Target: a bacterial metallopeptidase family protein.

Target sequence: MIISRSVFERLVVQALDDLPEEFLAALDNVDVVIEREPTREQRLAAGVGGGTLFGLYEGVPQTEREGYGFVLPDKITIFKGPIMRYARTHAEIREIVRDTVIHELAHHFGISDERLRELGRY

Starting nanobody, numbered sequentially along its chain: QLQLVESGGGLVQAGGSLRLSCTASGSSYAMGWFRQGPGKEREFVAVIAVITGNTYYVDSVKGRFTISRDNAKNTLYLQMNSLKSEDTAVYYCAAFVYRGGDEELYWGKGTRVTVSS

The two are predicted to dock like this:
Amino acid sequence: MIISRSVFERLVVQALDDLPEEFLAALDNVDVVIEREPTREQRLAAGVGGGTLFGLYEGVPQTEREGYGFVLPDKITIFKGPIMRYARTHAEIREIVRDTVIHELAHHFGISDERLRELGRY
Amino acid sequence: QLQLVESGGGLVQAGGSLRLSCTASGSSYAMGWFRQGPGKEREFVAVIAVITGNTYYVDSVKGRFTISRDNAKNTLYLQMNSLKSEDTAVYYCAAFVYRGGDEELYWGKGTRVTVSS
Repeated sequence: MIISRSVFERLVVQALDDLPEEFLAALDNVDVVIEREPTREQRLAAGVGGGTLFGLYEGVPQTEREGYGFVLPDKITIFKGPIMRYARTHAEIREIVRDTVIHELAHHFGISDERLRELGRY
Repeated sequence: QLQLVESGGGLVQAGGSLRLSCTASGSSYAMGWFRQGPGKEREFVAVIAVITGNTYYVDSVKGRFTISRDNAKNTLYLQMNSLKSEDTAVYYCAAFVYRGGDEELYWGKGTRVTVSS
């Protein structure tokens, strides 16, 4: 399936709108970004080696924009390439994105796998 | 290259309102407004995250300025109400582009806002 960046972005937004309340609240202080492919550094940080990486929570990088009096919050990067190679429908894209964001937020904020199973995500 | 085109600047009396617009030629993960007053450094005004819709403001404009974005048109807006003389500046549209773990910041040419007393 071939999907433009803007269509993929819309599917990501839709997936975020369907998150359970506690994860929606966590996104008040976490931004979401889209990249085509993970870098080698991102794969190493995630510990996946040659495996598939759909998304990654990353802390705020030090940048020269701090000199302007503003620092962006932490972010979850969603990787379009890996997701598009796996998914076959728009619904599958939304499901993968939702589950990826839940997983990244849960592990970052210490939400247990037991709690995730109660929510029906794992 | 990402291109940013601002419009809407002008002369306005203190207490008045003005709306700035910025159209982007490509994707970014956040867009914002920065300003540079006479003899001052460029400073942050407001930013909106493209995907989450989260908004961020410098304290001096909170409650007076509203940042928003039209996703379909890829157009950024800044509604400026209750304008003060200290708001006089060149306002720059900015886009935050995320490339392979690094962030890049792109700037428009700026639009001038003058607030008369």

All structures and binding outcomes here were computed, and none was measured.

## Design 1: F96M

F96M was predicted to impair binding relative to the starting nanobody. Binder Phe96 had rested against Phe70 and Leu72 in a target loop. The methionine variant could not be placed reliably, so a preference for an aromatic ring here was only an inference.

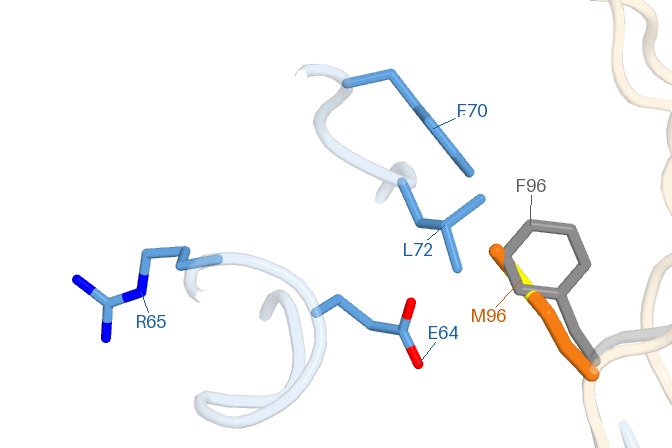
F96M near target Phe70 and Leu72, with the old side chain gray, the new one orange and target residues blue. Dashes in these pictures mark polar contacts in a single prediction; the discussion ignores those that don't recur across predictions.

## Design 2: I51M

Predicted binding was far weaker with I51M. Binder Ile51 had fitted between the target's helical Glu9 and strand residues Val32 and Ile34. The variant's position was uncertain, but a compact, branched side chain may have suited that site better than flexible methionine.

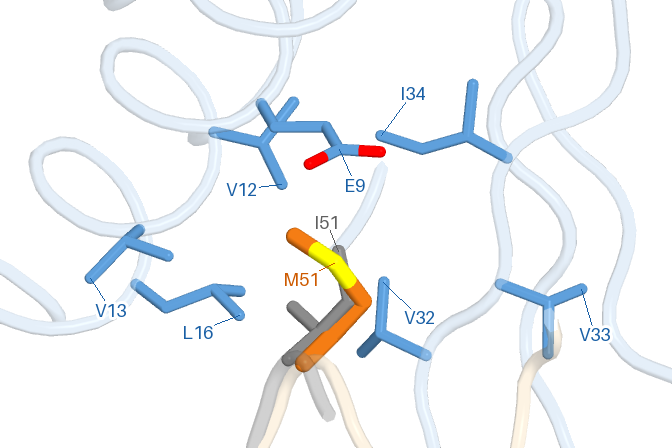
I51M beside target Glu9, Val32 and Ile34.

## Design 3: I51Y and E103Q

Together, I51Y and E103Q were inferior by the score. Tyrosine added bulk where Ile51 had met target Glu9, Val32 and Ile34, while glutamine removed the charge that had paired Glu103 with target Arg65. No dependable complex emerged, and neither substitution could be blamed alone.

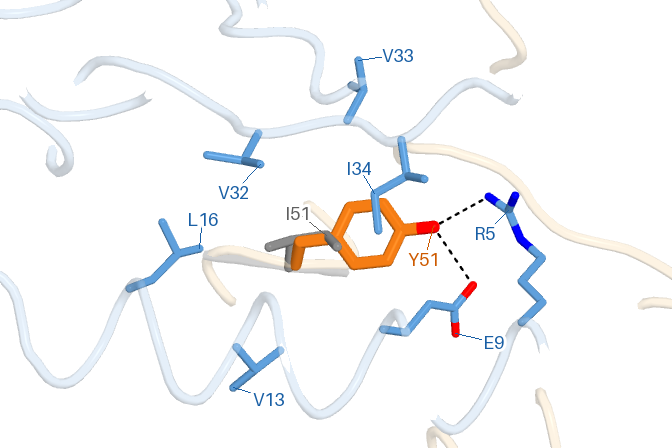
I51Y with target Arg5, Glu9, Val32 and Ile34.

## Design 4: A49I

A49I was predicted to diminish binding sharply. Binder Ala49 had lain against target Asp31. Isoleucine might have crowded that charged group, although the modelled complex was too uncertain to show it.

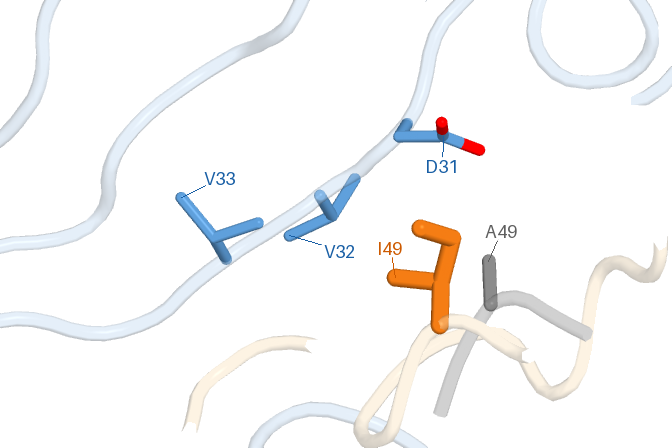
A49I beside target Asp31, Val32 and Val33.

## Design 5: Y98Q

Y98Q was predicted to improve binding, giving a new best design so far. Binder Tyr98 had simply leaned on target Glu35 and Lys75. Gln98 kept those contacts, hydrogen-bonded to both residues and also reached target Val33. Nearby, the backbone of binder Gly101 gained a hydrogen bond to Glu35. An amide can both donate and accept hydrogen bonds, which probably suited this pair of oppositely charged strand residues.

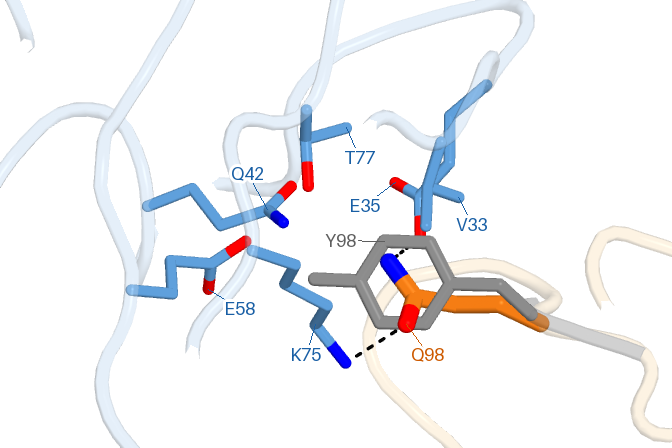
Y98Q among target Val33, Glu35, Lys75 and Thr77.

## Design 6: Q98H and G101Y

With Q98H and G101Y, the nanobody was predicted to bind far worse than design 5. His98 held on to target Lys75 but lost Val33 and Glu35. Tyr101 gave up the glycine's backbone bond to Glu35 and only grazed the target, while binder Asp102 came close to the similarly charged target Glu64. Losing Glu35 plausibly mattered, but the substitutions' effects could not be separated.

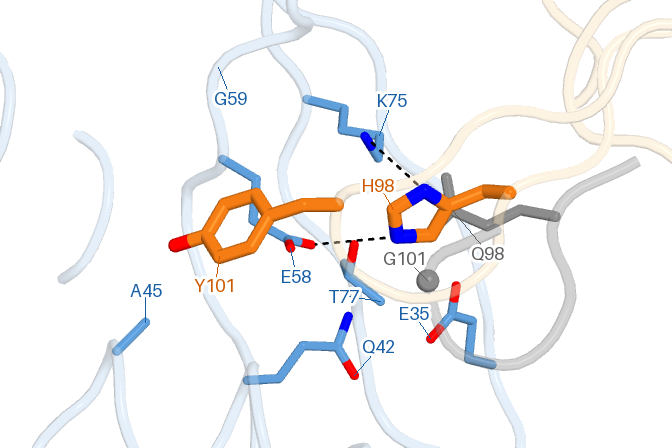
Q98H and G101Y near target Glu35, Glu58 and Lys75.

## Design 7: I51L and F96W

Adding I51L and F96W to design 5 weakened predicted binding. Leu51 kept the isoleucine's target neighbors and added Val33, and Trp96 covered target Phe70 and Leu72 as phenylalanine had. Binder Thr52 lost its hydrogen bond to target Asp31, perhaps reflecting a local shift that either substitution could have caused.

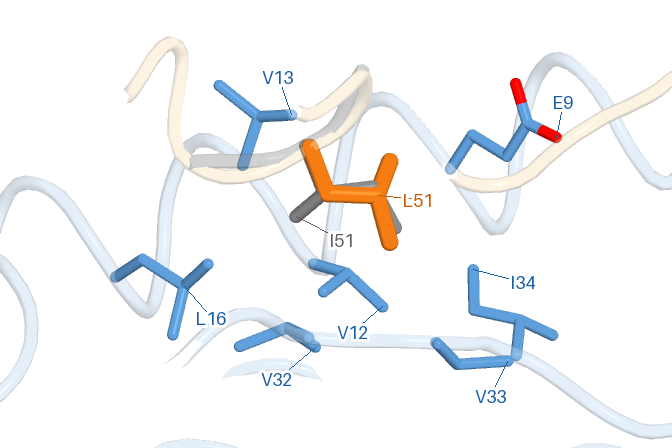
I51L beside target Glu9, Val32, Val33 and Ile34.

## Design 8: F96W

F96W alone left predicted binding about the same, and design 5 remained the best design so far. Either ring lay against target Phe70 and Leu72. This implicated I51L in the previous result, suggesting that side-chain shape mattered at binder position 51 even when size and hydrophobicity were conserved.

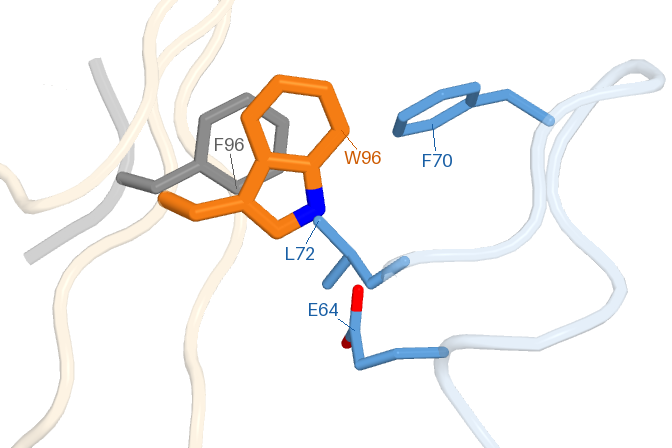
F96W with target Glu64, Phe70 and Leu72.

## Design 9: T52R and N54D

The combination of T52R and N54D was far inferior by the score. Binder Thr52 and Asn54 had both hydrogen-bonded to target Asp31, and Asn54 also to the target backbone at Leu27, Asp28 and Val30. The new contacts could not be established. Arginine may have been too long, and aspartate would have replaced a hydrogen-bond donor with a negative charge beside acidic residues.

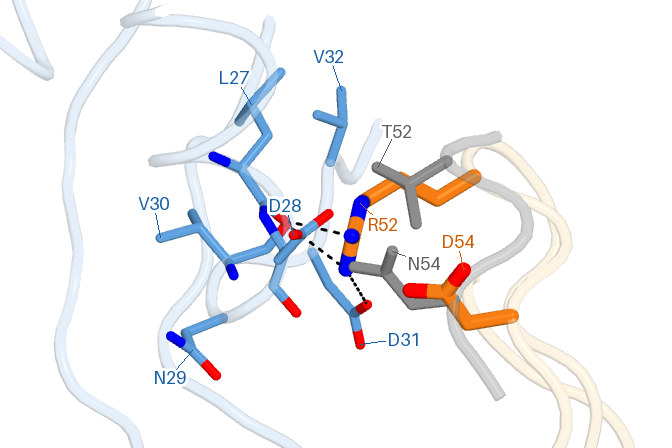
T52R and N54D along target Leu27 through Val32.

## Design 10: T52S

T52S was predicted to impair binding greatly. Ser52 preserved the hydrogen bond to target Asp31 but lost threonine's close fit against Asp31 and Val32. A new contact between binder Leu105 and target Tyr68 did not compensate. The hydroxyl alone was apparently insufficient, pointing to a packing role for threonine's methyl group.

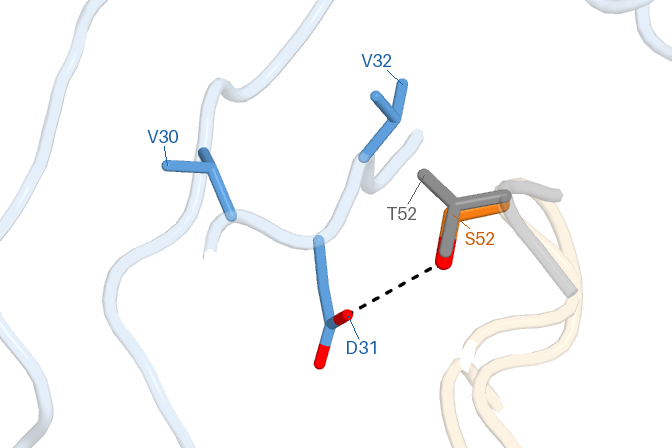
T52S beside target Val30, Asp31 and Val32.

## Design 11: Y29H and F96W

Y29H with F96W was superior to design 5 by the score, and both were carried forward. Binder Tyr29 had touched target Val33 and Leu72, whereas His29 touched only Val33. Trp96 retained the contacts with target Phe70 and Leu72, and binder Thr52 lost its hydrogen bond to target Asp31. Because F96W alone had been neutral, the gain probably came from His29, alone or in concert with Trp96. The contacts did not explain it.

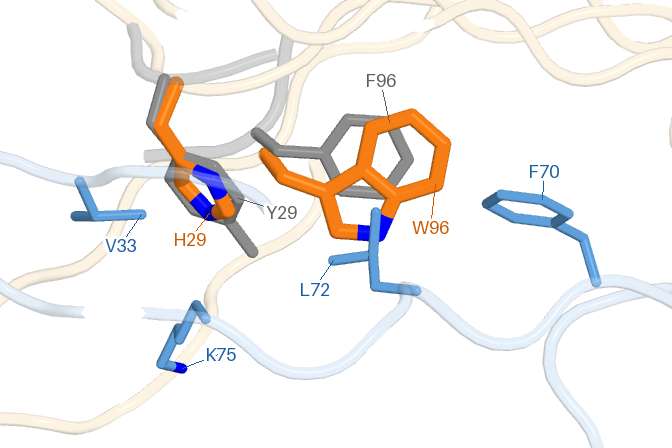
Y29H and F96W near target Val33, Phe70, Leu72 and Lys75.

## Design 12: T52K

Predicted binding became far weaker when T52K was added to design 11. Lys52 still contacted target Asp31 and Val32, and it hydrogen-bonded to the target backbone at Leu27 and Val30. However, binder Asn54 lost its bond to Leu27 and its packing against target Asp28, and binder Ala49 lost its fit against Asp31. The long lysine seemed to make its contacts at its neighbors' expense.

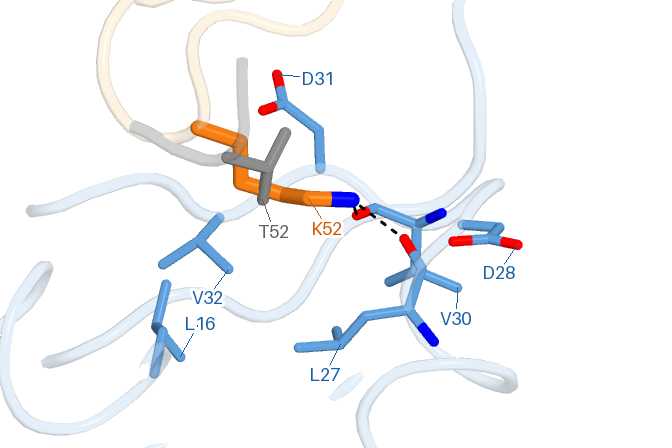
T52K among target Leu27, Asp28, Val30, Asp31 and Val32.

## Design 13: V47L and G101A

The design carrying V47L and G101A was predicted to bind worse. Binder Val47 had pressed against target Phe70, which Leu47 merely brushed, and Ala101 lacked the glycine's backbone bond to target Glu35. Binder Trp96 also lost Phe70, and binder Gln98 no longer packed against target Val33 and Lys75. The interface appeared to loosen broadly, with neither substitution singled out.

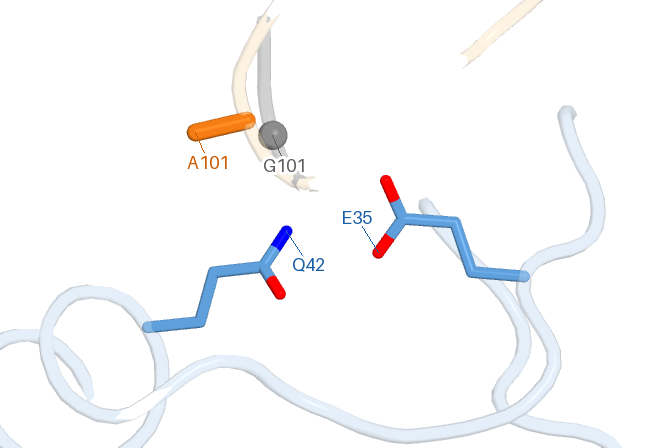
G101A near target Glu35 and Gln42.

## Design 14: T52K and Q98H

Pairing T52K with Q98H was predicted to diminish binding severely, and the complex could not be modelled with confidence. Thr52 had nestled against target Asp31 and Val32, and Gln98 had hydrogen-bonded to target Glu35, Lys75 and Thr77. T52K alone had already been very costly, so the histidine's share was unknown.

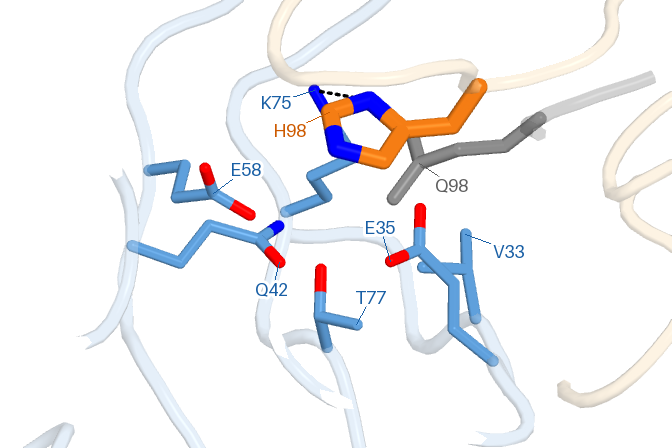
Q98H with target Val33, Glu35, Lys75 and Thr77.

## Design 15: Q98F

Q98F made predicted binding weaker. Phe98 lay against target Val33, Leu72 and Lys75 but could not reproduce glutamine's hydrogen bonds, and binder Glu103 lost its salt bridge to Lys75. New bonds from binder His29 to the target's Ile34 backbone, and from the binder's Gly100 backbone to target Glu35, did not offset this. The site again seemed to prefer an amide to a ring.

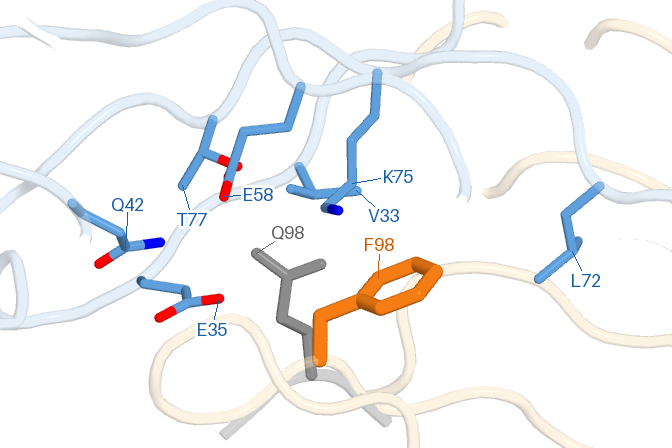
Q98F among target Val33, Glu35, Leu72 and Lys75.

## Design 16: L105K

Predicted binding was essentially unchanged by L105K, which was not kept. Binder Leu105 had made no consistent contact, while Lys105 hydrogen-bonded to the backbone of target Glu66. Binder Asn54 lost its bond to target Asp31, so gain and loss may have cancelled.

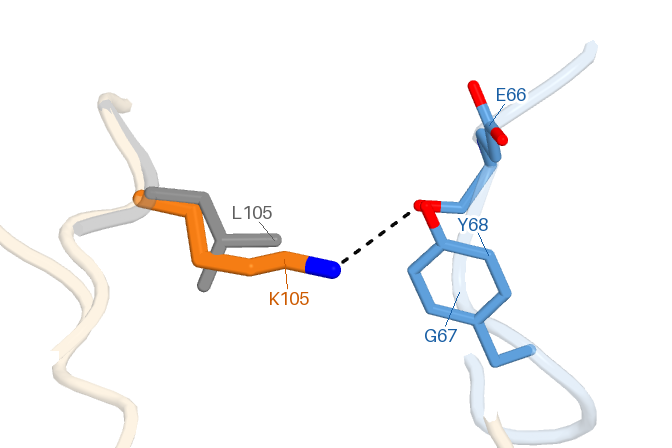
L105K beside target Glu66, Gly67 and Tyr68.

## Design 17: V47W

V47W was predicted to boost binding over design 11 and became part of the best design so far. Valine had reached only target Phe70, whereas Trp47 spanned Asp31, Phe70 and Pro73. Binder His29 gained a hydrogen bond to Asp31, and the binder's Gly100 backbone gained one to target Glu35. In exchange, Asp31 lost its contacts with binder Ala49, Thr52 and Asn54. The broad indole probably filled space between the target's strand and loop.

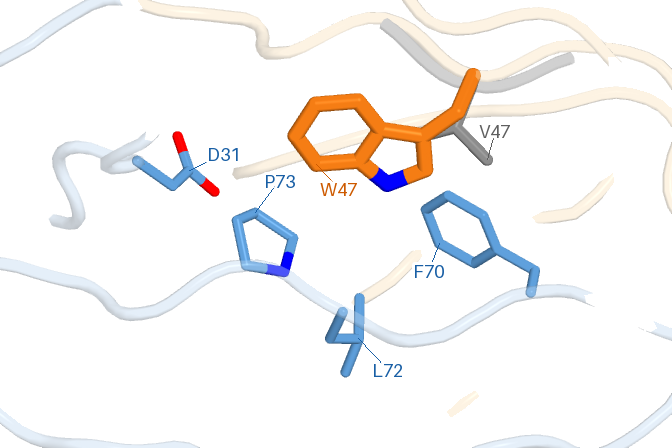
V47W with target Asp31, Phe70, Leu72 and Pro73.

## Design 18: G100V

G100V was far inferior to design 17 by the score. Val100 lost the glycine's backbone bond to target Glu35 and only skimmed target Glu37 and Thr39. Binder Trp47 traded target Asp31 and Pro73 for Leu72, and binder His29 lost its bond to Asp31, although binder Ala49 and Thr52 regained contact there. Glycine may have allowed a loop shape that branched valine could not adopt.

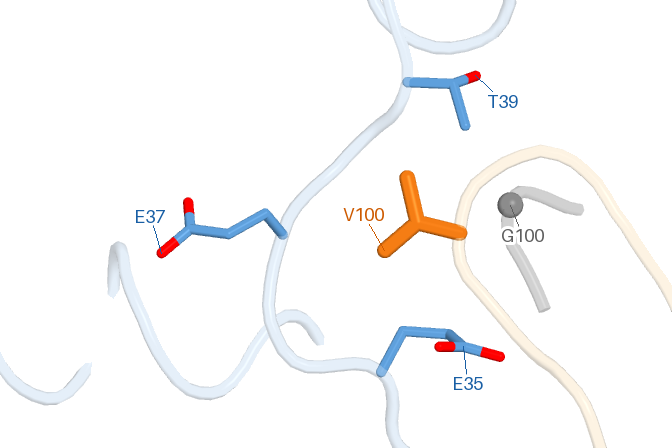
G100V near target Glu35, Glu37 and Thr39.

## Design 19: A49L and L105K

With A49L and L105K, the nanobody was predicted to bind far worse. Leu49 pressed on target Asp31, which alanine had scarcely reached, and Lys105 formed a salt bridge with target Glu66. Despite some gains nearby, binder Trp47 lost Asp31, binder Asn54 lost its packing against target Asp28, and binder Gly100 lost its bond to target Glu35. Crowding by Leu49 seemed the likelier cause, given the earlier A49I and L105K results, though those came from different backgrounds.

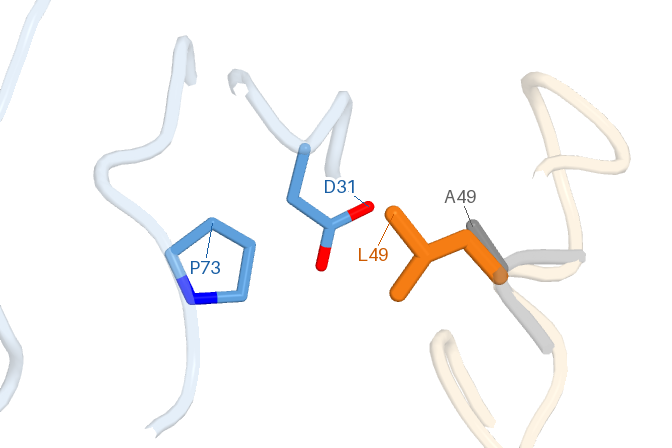
A49L beside target Asp31 and Pro73.

## The final design

Design 17 was the best overall. It carried Y29H, V47W, F96W and Y98Q, had a confidently modelled interface, and was predicted to bind far better than the starting nanobody.

Final sequence: QLQLVESGGGLVQAGGSLRLSCTASGSSHAMGWFRQGPGKEREFVAWIAVITGNTYYVDSVKGRFTISRDNAKNTLYLQMNSLKSEDTAVYYCAAWVQRGGDEELYWGKGTRVTVSS

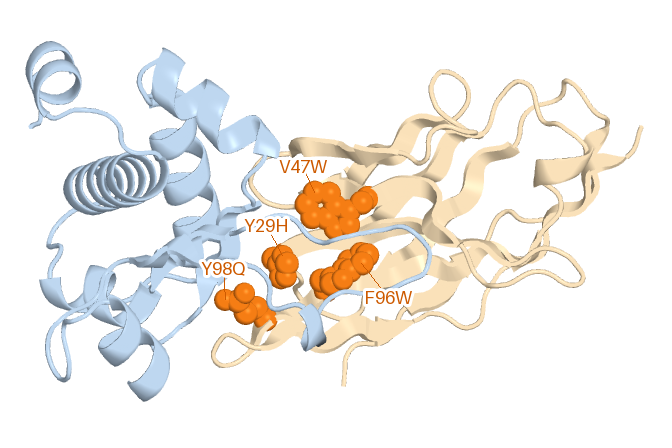
The whole final complex, with the target pale blue, the binder pale orange and side chains that differ from the start as orange spheres.

## What the predictions favored

Against the target loop bearing Tyr68, Phe70, Leu72 and Pro73, the predictions favored an aromatic binder surface: tryptophan at 47, and phenylalanine or tryptophan at 96. Binder Phe34, Phe44, Tyr56 and Trp107 also lined this loop but were never varied.

At the target's charged strand residues, they favored hydrogen-bonding partners. Binder Gln98 engaged target Glu35, Lys75 and Thr77, and glycines at binder positions 100 and 101 offered their backbones to Glu35. Binder His29, introduced alongside Trp96, ended up bonded to target Asp31.

Around target Asp31 and Val32, they favored a snug fit from binder Ala49, Ile51 and Thr52, with Asn54 bonding to the adjacent target backbone. The changes to avoid were extra bulk at 49, a different shape at 51, a shorter or long basic side chain at 52, rings at 98 and side chains on the loop glycines. New contacts did not ensure stronger predicted binding when they displaced existing ones.